Client: The target is an Abi-like protein from Corynebacterium, possibly just one domain: MANNAFSDNDPTVDLNSWFSGARMSRYAFHPAVEDLYVWNTRLSKALLEDIQHVEVLLRNRVDSALSPHYGSHWFNNTQIPFDHLARKSIGKAQRRAGGADAVPAPSGKIIAELSFDFWFFLLSSRYQTTVWPKLQATLIGSPPPSLAAFRGEVELIYRLRNRCAHHEPLVQASRPAEDSYLDRRQLALDRTARWICPAAADWILSHSRIAGLRELRPGNP

The starting binder is: MSPAEREFLAVLEAVPPTPEALSAAMQALADKRFAESGDEDRAERDQRAMSRVLLRVLEELRR

Where do they meet?

Consultant: The binder's second and third helices lie against the target's Gly21 to Phe29 stretch, its Val171 to Ser174 loop and the helix that follows. All structures and binding effects here are computed predictions, not laboratory measurements.

Client: Binder Leu12, in the first helix, makes no steady target contact. Would L12Y help or hurt?

Consultant: Hurt, the predictions say. Tyrosine finds no steady partner either. Binder Ser51 loses a hydrogen bond to target Ser25, but the contacts don't reveal why.

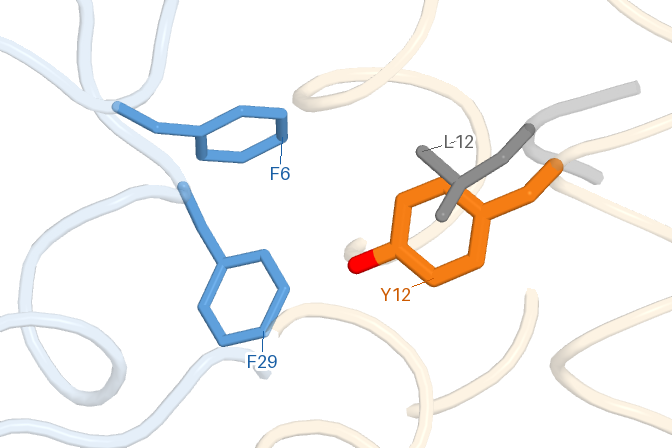
L12Y with target Phe6 and Phe29; close-ups show the old side chain gray, the new one orange and target residues blue. Only one of the repeated predictions is pictured each time, with dashes for its possible hydrogen bonds; the text counts only contacts that most of the models share.

Client: Leu58, in the third helix, rests against target Phe6. Is binding diminished with L58I?

Consultant: Yes, predicted binding is diminished. Isoleucine still reaches Phe6, but binder Gln27 and Met50 lose packing against target Ala173 and Phe29, respectively. Branching nearer the backbone may shift the helix.

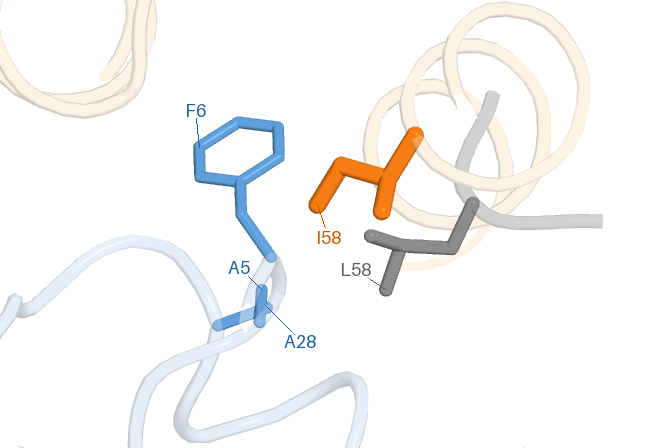
L58I with target Ala5, Phe6 and Ala28.

Client: Phe34, in the second helix, sits against target Pro176 and Ala177. Could F34M give a tighter hold?

Consultant: No, a far looser hold is predicted, with no reliable binding arrangement. A flexible chain probably cannot replace a flat ring against proline.

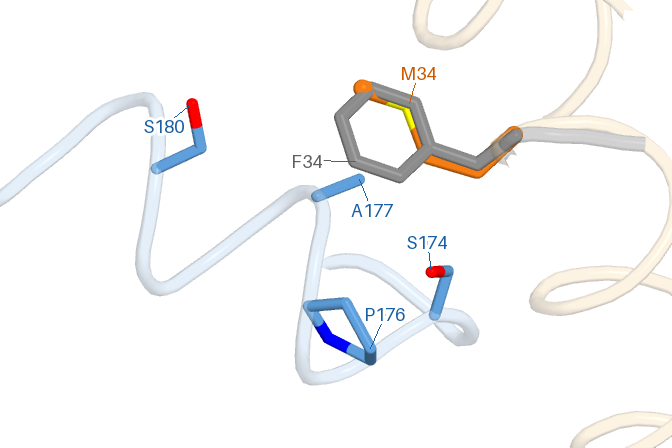
F34M laid onto the earlier design's pose, with target Ser174, Pro176, Ala177 and Ser180.

Client: Leu55, in the third helix, touches target Gly21 and Ala22. Up, down, or flat after L55F?

Consultant: Predicted binding goes up, so this becomes the baseline. Phenylalanine keeps both contacts and adds target Ser25, while binder Glu44 gains a hydrogen bond to target Gln172. Those small residues near position 55 likely leave room for a broad ring.

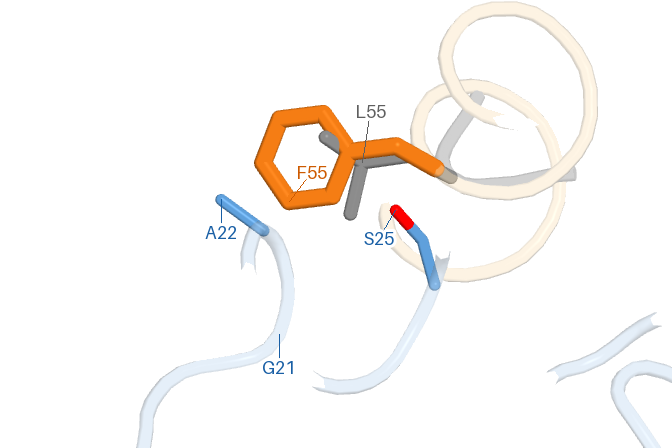
L55F with target Gly21, Ala22 and Ser25.

Client: Ala30, in the second helix, nestles against target Ala173 and Ser174. Would A30K help or hurt?

Consultant: Hurt badly, in the prediction, which cannot place the binder with confidence. A long, charged side chain probably has no room against that loop.

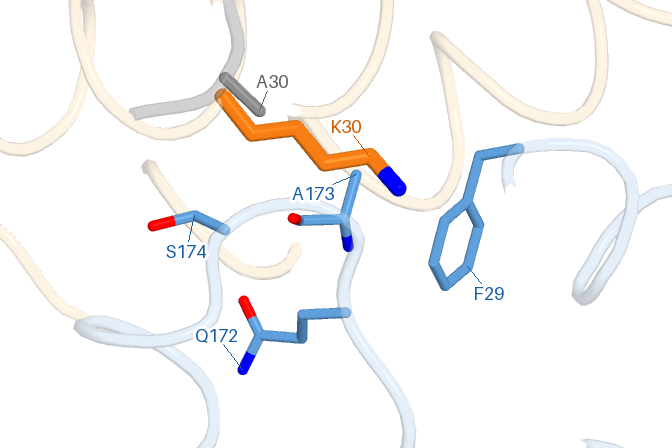
A30K laid onto the earlier design's pose, with target Phe29, Gln172, Ala173 and Ser174.

Client: Ala43, in the third helix, only grazes target Gln172 and Ala177. Does A43R diminish binding?

Consultant: Yes, predicted binding falls sharply, and no dependable complex emerges. Arginine may be too bulky for the gap, and its charge may suit this arginine-rich site poorly.

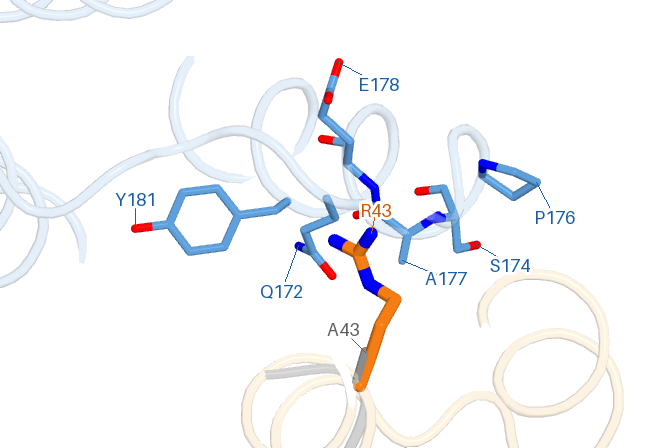
A43R laid onto the earlier design's pose, with target Gln172, Ala177, Glu178 and Tyr181.

Client: Back to Ala30, beside target Ala173 and Ser174. Could A30V tighten the hold?

Consultant: No, the modelled hold is much looser. Valine touches both residues, but binder Glu44 loses its hydrogen bond to target Gln172 and pairs with target Arg26. Even modest extra bulk seems to unseat the binder.

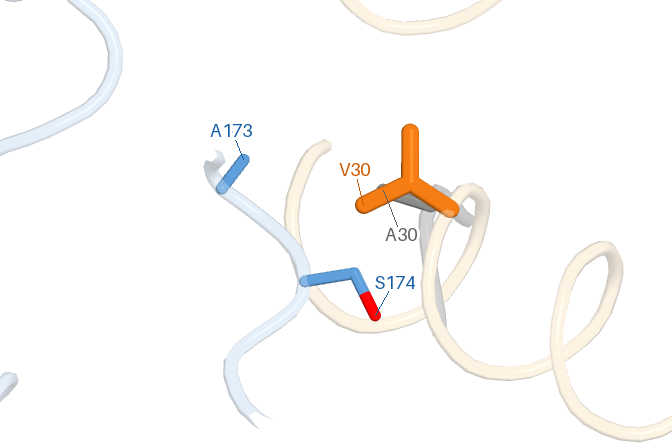
A30V with target Ala173 and Ser174.

Client: Asp31, in the second helix, touches and hydrogen-bonds to target Ser174. Up, down, or flat after D31T?

Consultant: Up, by prediction, and it joins L55F in the baseline. Threonine gives up Ser174 and leans on target Pro176. A partly nonpolar side chain may suit the proline, while avoiding the cost of stripping water from a charge.

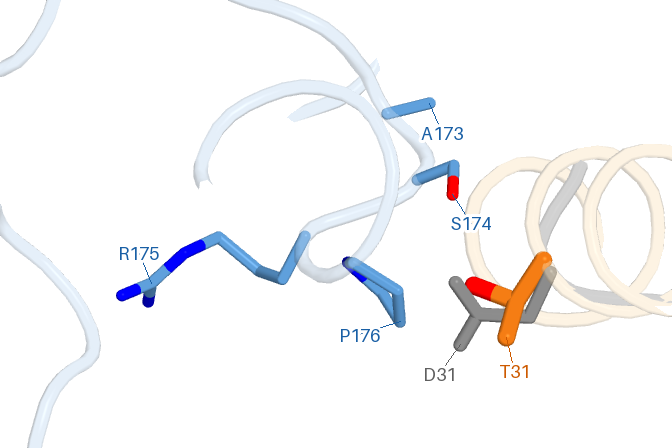
D31T with target Ala173, Ser174, Arg175 and Pro176.

Client: Second-helix Ser23 hydrogen-bonds to target Phe29's backbone and touches target Pro31. Third-helix Gln47 contacts target Gln172 and hydrogen-bonds to target Ala173's backbone. Would S23G/Q47N help or hurt?

Consultant: Help, the predictions say, and both enter the baseline. Glycine only brushes Phe29, while asparagine keeps glutamine's contacts. Binder Met26 takes over from Met50 against target Phe29 and Ala173, and binder Phe34 reaches target Ser180. Shorter side chains may let the second helix settle closer, though neither substitution can be credited alone.

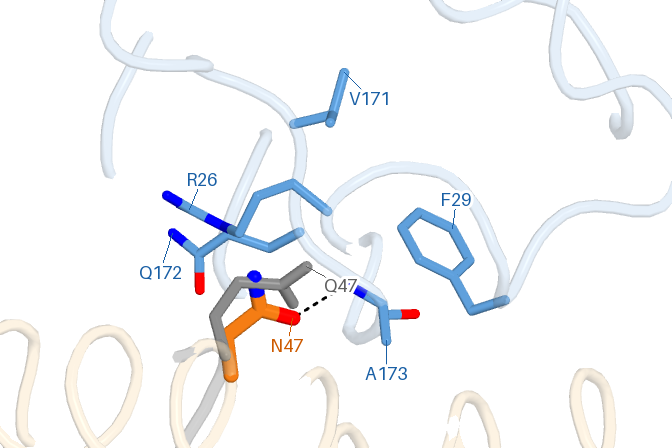
Q47N, from S23G/Q47N, with target Arg26, Phe29, Val171, Gln172 and Ala173.

Client: Ala30 still lies against target Ala173 and Ser174. Is binding diminished in the A30I candidate?

Consultant: Yes, greatly diminished in the prediction. Isoleucine retains only Ser174, and binder Met26 loses target Phe29. As with lysine and valine, the space appears too small.

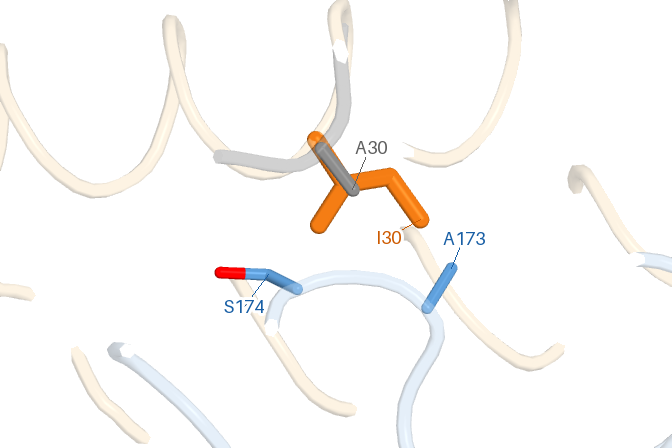
A30I with target Ala173 and Ser174.

Client: Thr31 now rests on target Pro176. Could the reversal T31D give a tighter hold?

Consultant: No, a looser one is expected. Aspartate hydrogen-bonds to target Ser174 and the backbone of Arg175, but leaves Pro176, while binder Met26 and Gln27 lose packing against target Ala173. The added hydrogen bonds apparently don't repay the lost packing.

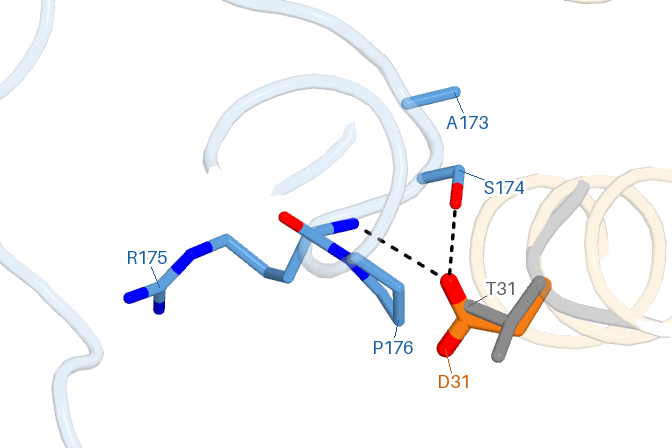
T31D with target Ala173, Ser174, Arg175 and Pro176.

Client: Phe34 covers target Pro176, Ala177 and Ser180. Up, down, or flat after F34Y?

Consultant: Far down in the prediction, with no trustworthy placement. The hydroxyl may clash or be buried without a partner. Together with methionine, this suggests the spot needs both phenylalanine's shape and its nonpolar edge.

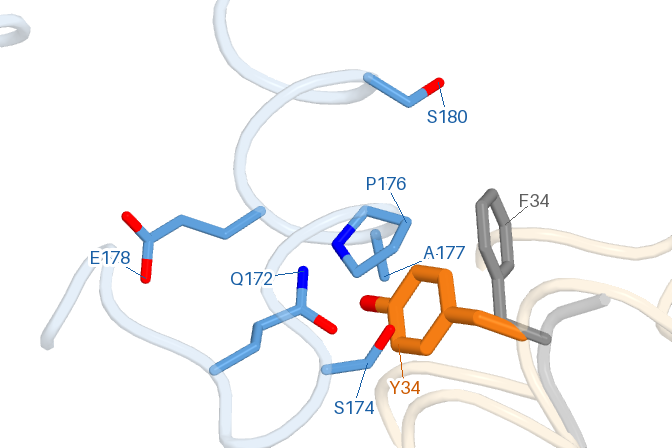
F34Y laid onto the earlier design's pose, with target Pro176, Ala177, Glu178 and Ser180.

Client: In the third helix, Glu40 touches target Tyr181 and forms a salt bridge with target Arg185. Asn47 contacts target Gln172 and hydrogen-bonds to target Ala173's backbone. Would E40Q/N47R help or hurt?

Consultant: It is predicted to hurt severely, leaving the binder's position uncertain. Glutamine removes the salt bridge's negative charge, and arginine brings bulk and positive charge near target Arg26 and Arg163. Either or both could be responsible.

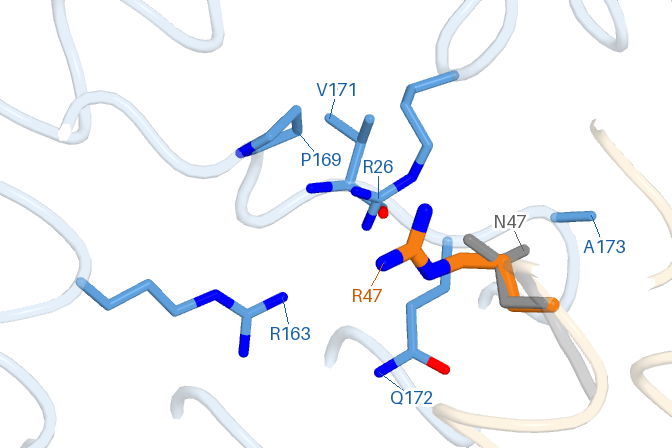
N47R, from E40Q/N47R, laid onto the earlier design's pose, with target Arg26, Arg163, Gln172 and Ala173.

Client: Gln27, in the second helix, lies against target Phe29 and Ala173 and hydrogen-bonds to Phe29's backbone. Does Q27M diminish binding?

Consultant: No, predicted binding is about the same, and the baseline keeps glutamine. Methionine preserves the packing without the hydrogen bond, so filling the space may be what matters.

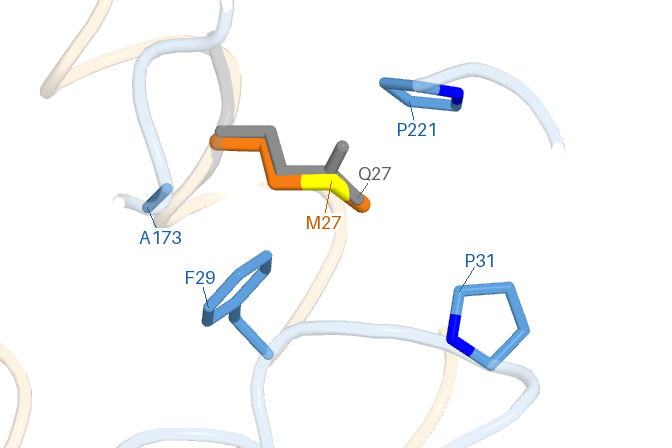
Q27M with target Phe29, Pro31, Ala173 and Pro221.

Client: Met26 and Gln27 both touch target Phe29 and Ala173, with Gln27 supplying that hydrogen bond. Could M26F/Q27M tighten the hold?

Consultant: No, the computed hold is far looser, without a convincing complex. Since Q27M alone changes little, suspicion falls on Phe26, whose rigid ring may not fit where methionine bends, though the pairing could also matter.

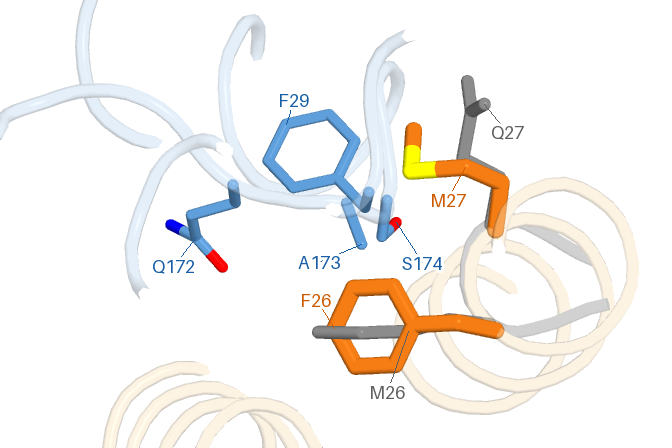
M26F/Q27M laid onto the earlier design's pose, with target Phe29, Gln172, Ala173 and Ser174.

Client: Which design comes out best?

Consultant: The one carrying S23G/D31T/Q47N/L55F, with a confidently modelled interface and far better predicted binding than the start: MSPAEREFLAVLEAVPPTPEALGAAMQALATKRFAESGDEDRAERDNRAMSRVLFRVLEELRR

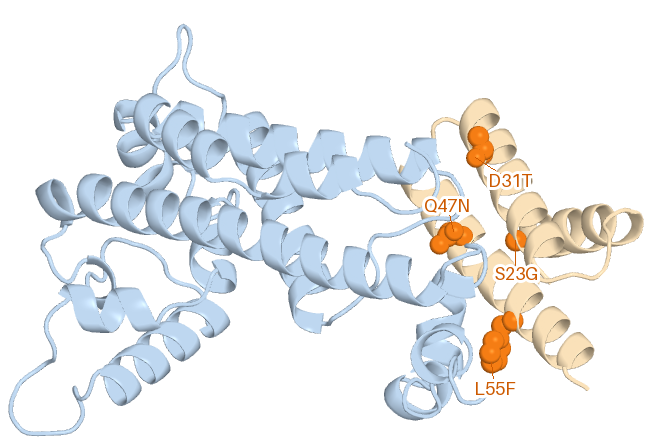
The whole final complex, with the target pale blue, the binder pale orange and side chains that differ from the start as orange spheres.

Client: What does this target want from a binder?

Consultant: The predictions favor a close fit along the binder's second helix: small Ala30 against target Ala173 and Ser174, threonine over aspartate at 31 beside target Pro176, and Phe34 across target Pro176, Ala177 and Ser180. Flexible Met26 and either glutamine or methionine at 27 cover target Phe29 and Ala173. Gly23 and Asn47 are favored as a pair.

On the third helix, the predictions favor aromatic Phe55 over target Gly21 and Ser25, and leucine at 58. Leu54 meets target Ala28 and Phe29, while acidic Glu40 and Glu44 pair with target Arg185 and Arg163, though none of these three is varied alone.

They disfavor enlarging Ala30, swapping Phe34 for methionine or tyrosine, arginine at 43, tyrosine at 12, and the combinations E40Q/N47R and M26F/Q27M. At this site, snug packing appears to count for more than extra hydrogen bonds.